# Designing a nanobody against a reverse transcriptase-like protein

The target is a reverse transcriptase-like protein from a Nitrospirota bacterium, possibly a single domain of it.

Target sequence: MSKNLLIYASGWENRAGKAIVKIRIKDEDNLRLLRYINETIDAKDRMEAEYEAFIHGLFNAYTLQAERVRFIFDNKEVVDLFNSKRIKNKLLKPMQDQVKKLIMGFKEVKVEYLEPIQEEVALAG

Starting nanobody, numbered sequentially rather than by an antibody scheme: QVQLVESGGGLVQAGGSLRLSCAASGSIFSIIAMGWYRQAPGKQRELVAAILYTGLTYYADSVKGRFTLSRDNAKNTVYLQMNSLKPEDTAVYYCNVLADRWYWGQGTQVTVSS

This is the structural model for those sequences.
């Protein structure tokens, strides 16, 4: 089974305090789709929705027994916030803390931004 | 140090039910996730079900609709209700917990006779 995962994750807030989380988990070596998650969750804004997608992705990676995970987000703010390691949003801090703890289960977690020029590859699903 | 105590295994007829429990003790750290793995003789260990602190759950396809995972946060205990048991569910079931690191229980035998 795959030790290296490629995870496309996104969350979109809708107007009712709900968000849609979409996650595609692929084997990084052969790009086979291993899991697809499309769920409605509670979230107050886009950033919470993105972090829920992050947490769902990490949890699913754990349940797939992955060692290394590469996340691709279509929101640059999530990527920048994660890579800067700053805590700029006290309302988001509990989710940031949960991500930090989940990451301890992996040898490596990388977070990258989706390049717009690759749109038919990234979101064609 | 976190210590895990599994209980509830045993021998049951096909179609029967068992309830496993896993109590985490000795920990003063927050428990982030709890779950159950199983391993049958000669097979690889597989994840059965897991639950995050927030209540987010996962079930293996082979057990969906038959097994239910639940948690008592006051007791740091996770339960696995196993209904409609089949002979292929026969395995040693291991509790698994994430706190400051991952911990594993010693395992409890579940045997389903046809």
């Amino acid at each position: 089974m795959s030790k290296n995962l490629l995870i496309y994750a996104s969350g979109w807030e809708n107007r009712a305090g709900k968000a849609i989380v979409k996650i595609r988990i692929k084997d990084e070596d052969n790009l086979r789709l291993l899991r697809y998650i499309n769920e409605t969750i509670d979230a107050k804004d886009r950033m919470e929705a993105e972090y829920e997608a992050f947490i769902h992705g990490l949890f699913n990676a754990y349940t797939l027994q992955a060692e290394r995970v590469r996340f691709i987000f279509d929101n640059k703010e999530v990527v920048d916030l994660f890579n800067s390691k700053r805590i700029k949003n006290k309302l988001l801090k509990p989710m940031q803390d949960q991500v930090k703890k989940l990451i301890m289960g992996f040898k490596e977690v990388k977070v990258e931004y989706l390049e717009p020029i690759q749109e038919e590859v990234a979101l064609a699903g | 140090q976190v210590q895990l105590v599994e209980s509830g295994g045993g021998l049951v007829q096909a179609g029967g039910s068992l309830r496993l429990s896993c109590a985490a003790s000795g920990s003063i750290f927050s428990i982030i996730a709890m779950g159950w793995y199983r391993q049958a003789p000669g097979k690889q260990r597989e994840l059965v079900a897991a639950i995050l602190y927030t209540g987010l759950t996962y079930y293996a396809d082979s057990v969906k609709g038959r097994f239910t995972l639940s948690r008592d946060n006051a007791k740091n205990t996770v339960y696995l209700q196993m209904n409609s048991l089949k002979p292929e569910d026969t395995a040693v079931y291991y509790c698994n917990v994430l706190a400051d690191r991952w911990y594993w229980g010693q395992g409890t035998q579940v045997t389903v006779s046809s």

Every structure and binding outcome here comes from prediction, and nothing has been measured.

## The three binding loops

What happens when I32Y and A33I enlarge two CDR1 side chains and L56F enlarges one in CDR2? The calculation favors this mutant, which becomes the incumbent, the design to beat. Ala33 had no steady contact, whereas Ile33 reaches the target's Phe59, Tyr62 and Leu102. Tyr32 stays against target Lys101, and Phe56 keeps target Phe59 but gives up His56. Filling hydrophobic space with Ile33 is a plausible source of the gain, though the mutations are not tested separately.

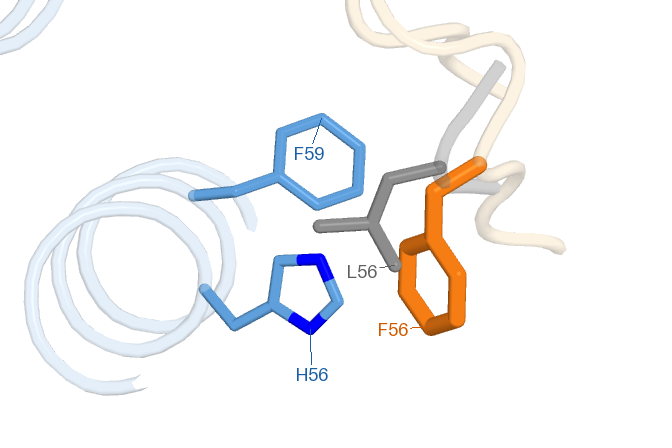
L56F beside target His56 and Phe59, with the old side chain gray, the new one orange and target residues blue. Here and below, any dashes link polar atoms that lie close in one sampled model; the discussion ignores those that don't recur across predictions.

How does the incumbent take Y32W, Y58V and D100I? They are expected to hurt badly and are dropped. Trp32 lies against target Gln98 instead of Lys101. Val58 still meets target Phe59 and Thr63, but has no ring or hydroxyl to offer, and Ile100 only grazes the target. Keeping the same partners may not mean covering them as well.

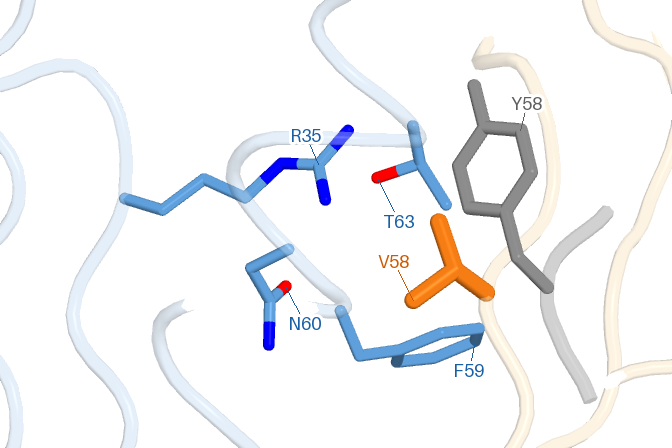
Y58V with target Arg35, Phe59, Asn60 and Thr63.

What about Y53P in CDR2 with L98F in CDR3? The pair is expected to help, and both mutations are carried forward. The binder's Leu98 only brushed target Lys101 and Leu102, while Phe98 settles against Tyr62, Leu102, Gly105 and Phe106, a largely nonpolar patch suited to a ring. Pro53 gives up a hydrogen bond to target Gln98, but binder Ile31 now rests on Gln98 and Lys101. The added packing may outweigh the lost bond.

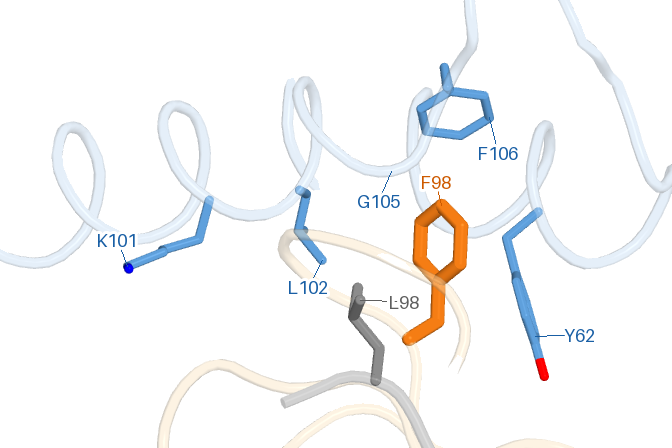
L98F among target Tyr62, Lys101, Leu102, Gly105 and Phe106.

## The rim of CDR1 and CDR2

Do I28T in CDR1 and T54S in CDR2 make a difference? The calculation strongly disfavors them. Neither position touches the target steadily, before or after, so direct contacts do not explain the result. Elsewhere, binder Ile31 loses its packing on target Gln98 and Lys101, and Ala50 leaves target Tyr62, suggesting an indirect effect on the loops.

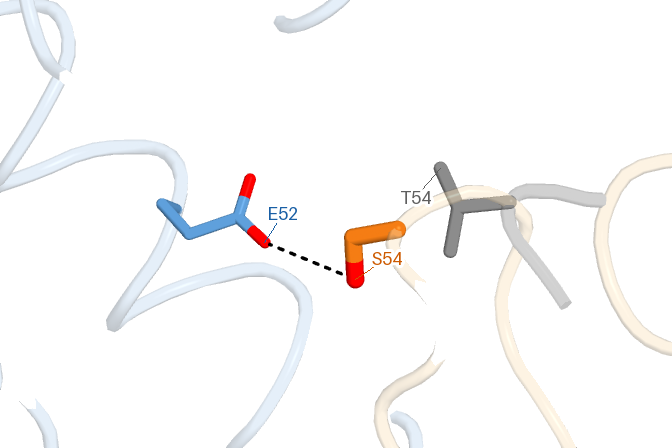
T54S near target Glu52.

Suppose T54S comes with F29S and the CDR3 mutation R101G instead? This mutant is expected to hurt considerably. Ser29 makes only a faint contact with target Lys101, and Gly101 loses the arginine's light touch on target Gly105. Binder Ile31 again loses its packing, and Ala99 loses a backbone hydrogen bond to Gly105. Phe29 may have supported CDR1 from within, but its role is not isolated.

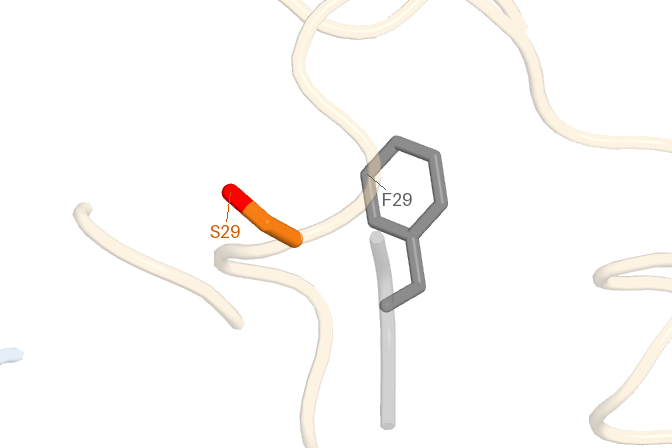
F29S, with the old binder laid onto the new pose and no target residue close enough to draw.

## CDR3 and its neighbors

What follows from L52M in CDR2 together with F98I and D100G in CDR3? The mutant is heavily disfavored, and its pose shifts. Met52 keeps the leucine's partners, target Ile55 and Phe59, but Ile98 retains only Tyr62 from the ring's patch. Gly100 loses the backbone hydrogen bond to target Lys101 and the packing on Met104 that Asp100 had. A smaller side chain beside a flexible glycine probably holds CDR3 less firmly.

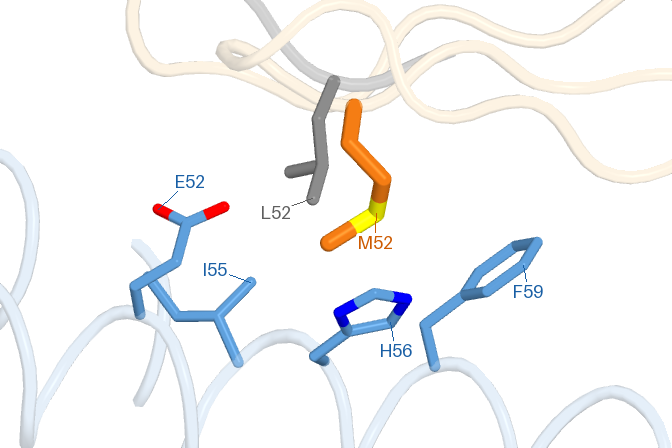
L52M by target Glu52, Ile55, His56 and Phe59, with the old binder laid onto the new pose.

Can CDR3 accommodate the larger side chains of F98Y and A99M? The calculation comes down hard against them and finds no reliable placement for the binder. In the incumbent, Phe98 sits on nonpolar surface and Ala99 bonds to target Gly105 through its backbone. A buried hydroxyl or a crowding methionine could disturb this, but there are no new contacts to check.

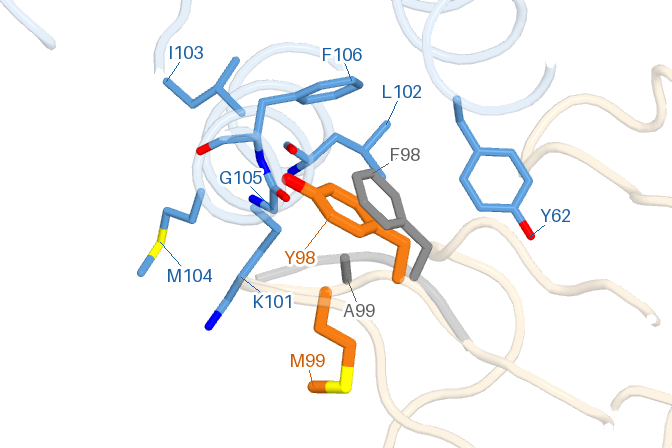
F98Y and A99M laid onto the earlier pose, near target Tyr62 and Lys101 through Phe106.

And if F98L restores the original leucine alongside D100T? A large loss is expected, again with no trustworthy pose. The mutant removes the ring lying against target Tyr62 and Leu102 and changes the residue whose backbone bonds to target Lys101. Leucine was compatible with a defined pose earlier, so it may not be the whole explanation.

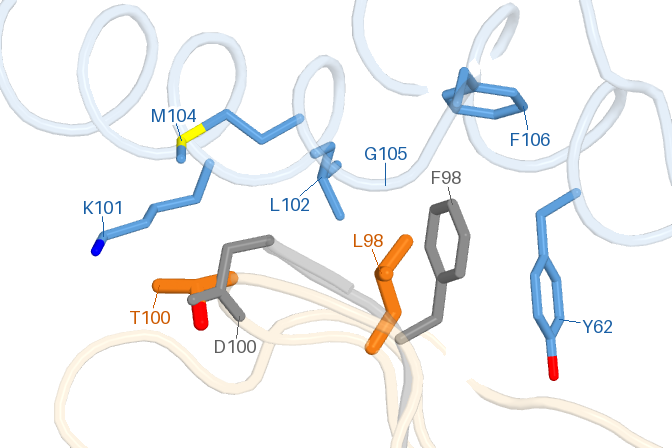
F98L and D100T laid onto the earlier pose, near target Tyr62, Lys101, Leu102 and Met104 through Phe106.

How does a trade of polarity fare, with I31T in CDR1 and N96L in CDR3? It is strongly disfavored, and the binder docks differently. Thr31 keeps a backbone hydrogen bond to target Gln98 but loses the isoleucine's packing on Gln98 and Lys101. Leu96 meets target Phe59, yet cannot replace the asparagine's hydrogen bond to Tyr62. That directional bond may help fix the binder's orientation.

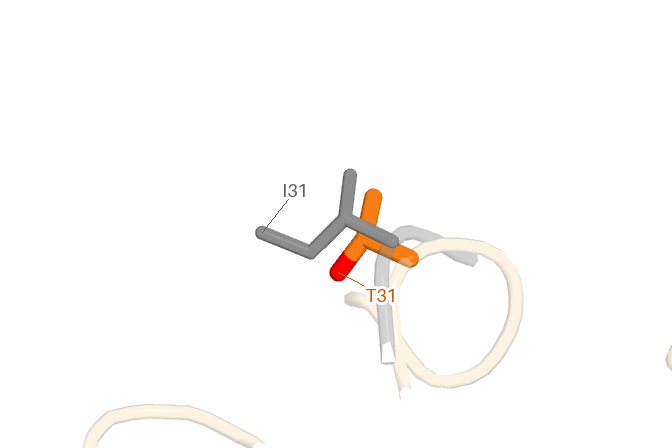
I31T, with the old binder laid onto the new pose and no target residue within drawing range.

## The edges of the loops

What if I28T and T54S are combined with R101G? The mutations are expected to hurt substantially, as the pair did alone. None of the three new residues makes a steady contact, the slight touch of binder Arg101 on target Gly105 disappears, and binder Ile31 comes off target Gln98. These small changes offer little explanation for so large a drop.

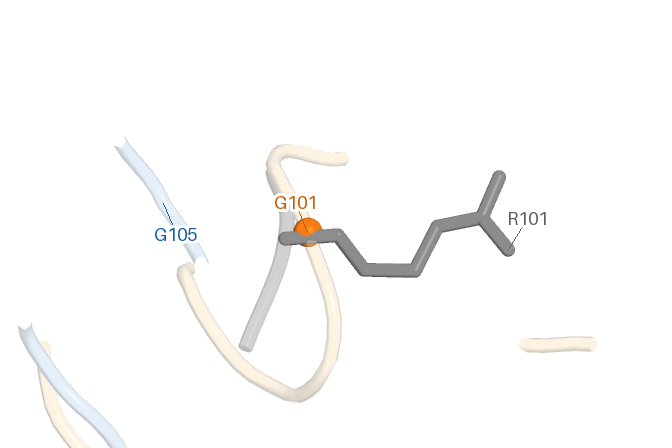
R101G near target Gly105.

And if I28T and T54S are joined by T57I in CDR2? This mutant is favored by the calculation and becomes the incumbent with all three mutations. Since the pair alone was disfavored, T57I makes the difference in this background, although Ile57 has no steady contact and Thr57 only skimmed target Phe59.

The effect seems to act through a shift in pose. Binder Tyr32 now packs on target Gln98 and hydrogen-bonds to Lys101, framework Leu47 reaches target Phe59, and Ser54 comes lightly against target Glu52 and His56. In exchange, binder Ile31 loses its packing and Ile33 leaves target Tyr62.

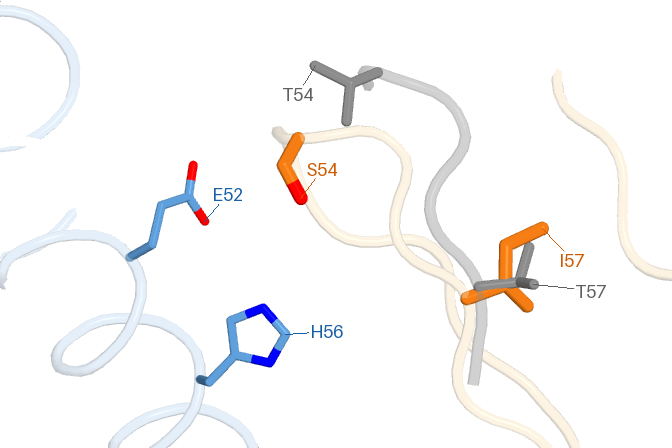
T54S and T57I with target Glu52 and His56, the old binder laid onto the new pose.

What do P53N in CDR2 and A99L in CDR3 bring? The calculation is about indifferent, so the incumbent stays. Asn53 touches target Gln98 more lightly than proline did, and Leu99, like alanine, hardly reaches target Lys101. Binder Tyr32 loses its hydrogen bond to Lys101 at no evident net cost, so that bond may be dispensable.

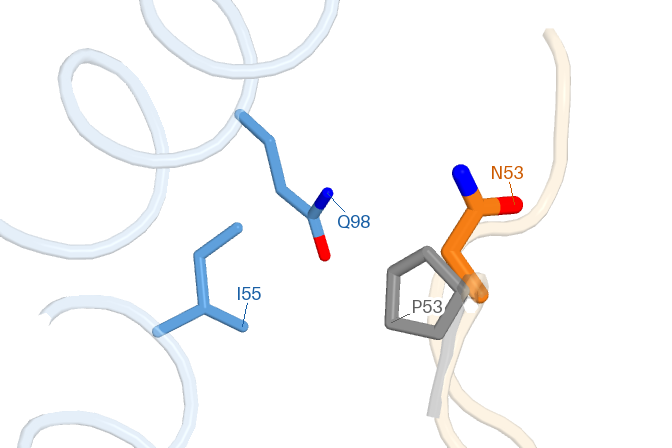
P53N with target Ile55 and Gln98.

## The CDR2 face and position 98

How does CDR2 respond to L52I and F56Q? The pair is expected to hurt a great deal, and the pose moves. Ile52 keeps target Phe59 but loses His56. Gln56 lies on target His56 and Phe59, without the ring's contact to Glu39 on a strand. Binder Ile33 and Leu47 also leave Phe59. Earlier branching at position 52 and a flexible, polar chain at 56 may fit this surface less closely.

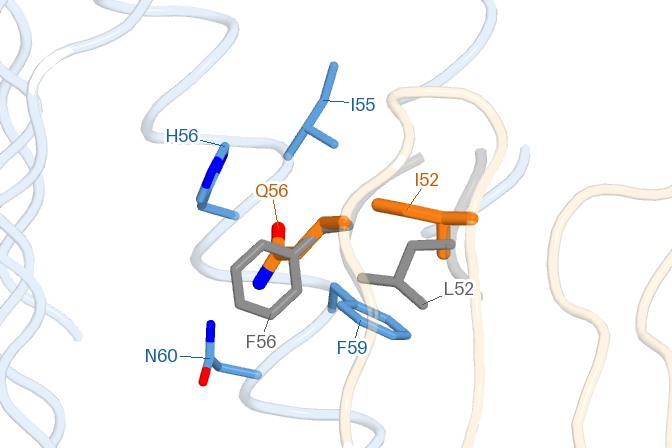
F56Q and L52I by target Ile55, His56, Phe59 and Asn60, with the old binder laid onto the new pose.

What comes of two positive charges, S54R and F98K, together with Y58W? The calculation disfavors them sharply and cannot place the binder with confidence. The incumbent's Tyr58 packs on target His56 and Phe59 and hydrogen-bonds to His56 and Asn60, using a hydroxyl that tryptophan lacks. Lys98 would also bring a like charge toward target Lys101. Without a pose, both explanations remain conjecture.

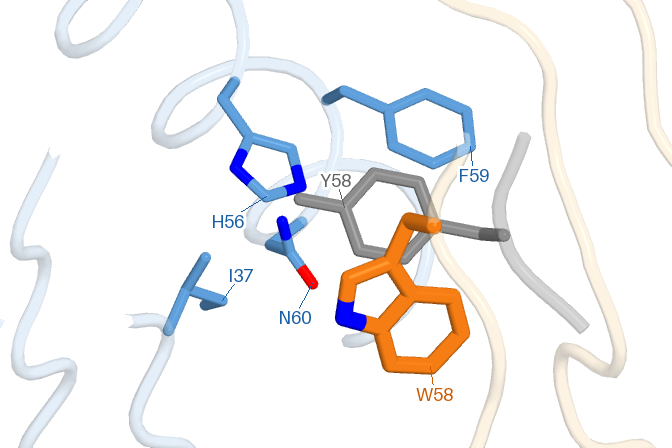
Y58W with target Ile37, His56, Phe59 and Asn60.

Where does P53R lead when Y32I and F56L restore two starting residues? The mutant is expected to do much harm. Arg53 gains a hydrogen bond to target Gln98, and Ile32 packs on target Gln98, Lys101 and Leu102, though without the tyrosine's hydrogen bond. Leu56 trades target Glu39 for Phe59, and binder Tyr58 loses both its bond and its packing with target His56. The gains apparently cannot make up for the disturbed CDR2 contacts.

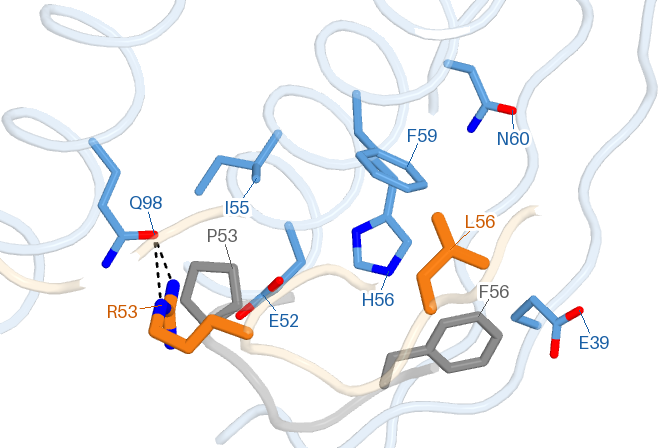
F56L and P53R with target Glu39, Glu52, Ile55, His56, Phe59, Asn60 and Gln98.

What if three aromatic positions change at once, through Y32F, F56G and Y58R? The calculation weighs heavily against this mutant, and no dependable pose emerges. Phe32 lacks the hydroxyl that reached target Lys101, while Gly56 and Arg58 remove both rings lying against target His56. Stripping that surface seems the likelier cause, though the mutations cannot be separated.

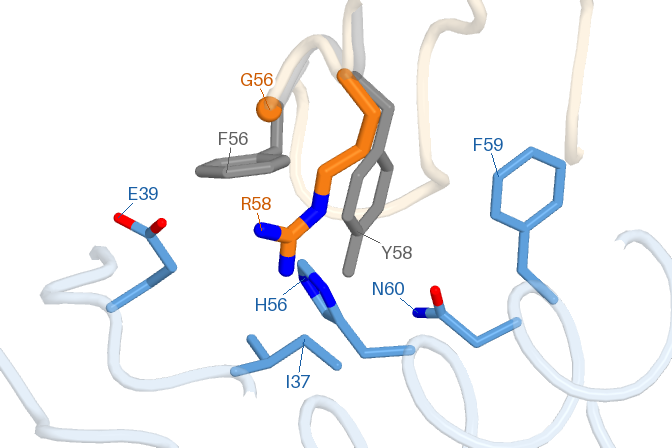
Y58R and F56G laid onto the earlier pose, near target Ile37, Glu39, His56, Phe59 and Asn60.

How do Y58W and F98L fare, one ring enlarged and another removed? They are strongly disfavored, with a shifted pose. Trp58 packs on target Phe59 and Thr63 but forms neither of the tyrosine's hydrogen bonds. The binder's Leu98 still reaches target Lys101 and Leu102 and adds Gln98, while binder Asn96 loses its bond to target Tyr62. The added packing appears a poor substitute for these polar links.

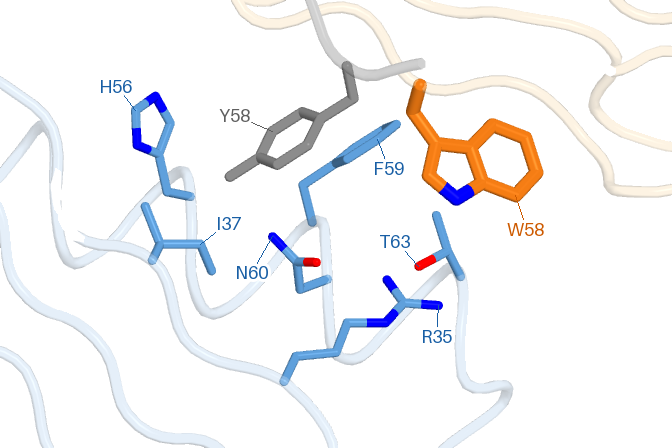
Y58W with target Arg35, Ile37, His56, Phe59, Asn60 and Thr63.

What is the effect of F56L in CDR2 with F98A and D100N in CDR3? These mutations are expected to hurt severely, and the binder's position becomes uncertain. One lost ring lay on target Glu39 and His56, the other on target Lys101 and Leu102. Asp100 made only a glancing contact in the incumbent, so the loss of two rings is the more plausible reason.

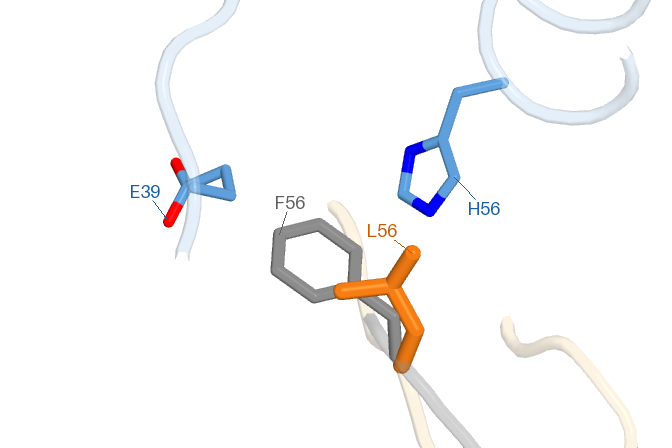
F56L laid onto the earlier pose, near target Glu39 and His56.

## What the target wants

The best design carries I28T, I32Y, A33I, Y53P, T54S, L56F, T57I and L98F. The calculation favors it far above the starting nanobody and models its interface with confidence.

Final sequence: QVQLVESGGGLVQAGGSLRLSCAASGSTFSIYIMGWYRQAPGKQRELVAAILPSGFIYYADSVKGRFTLSRDNAKNTVYLQMNSLKPEDTAVYYCNVFADRWYWGQGTQVTVSS

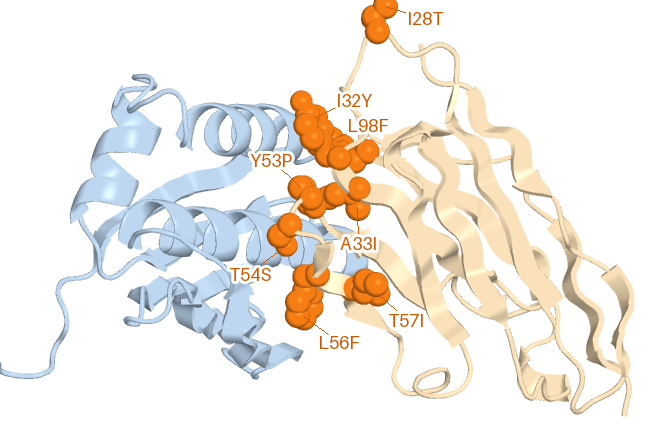
The final complex, with the target pale blue, the binder pale orange and side chains that differ from the start as orange spheres.

The predictions favor a hydrophobic core on the target's helices. Binder Ile33, Leu47, Ala50, Leu52 and Trp102 gather around target Phe59, with Trp102 also covering Tyr62 and Leu102. They favor phenylalanine at binder position 98, against target Lys101 and Leu102, and at position 56, against target Glu39 and His56.

Around this core, the favored residues both pack and hydrogen-bond: binder Tyr58 with target His56 and Asn60, Asn96 with target Tyr62, and Tyr32 with target Gln98 and Lys101. Positions 53 and 99 appear more tolerant.

The predictions argue against replacing Phe56, Tyr58 or Phe98, even with another aromatic at 58 or 98, and against making Asn96 nonpolar, although each such change was tested alongside others. They also favor keeping Ile57 with Thr28 and Ser54, a case in which a residue with no steady target contact appears to change how the whole binder sits.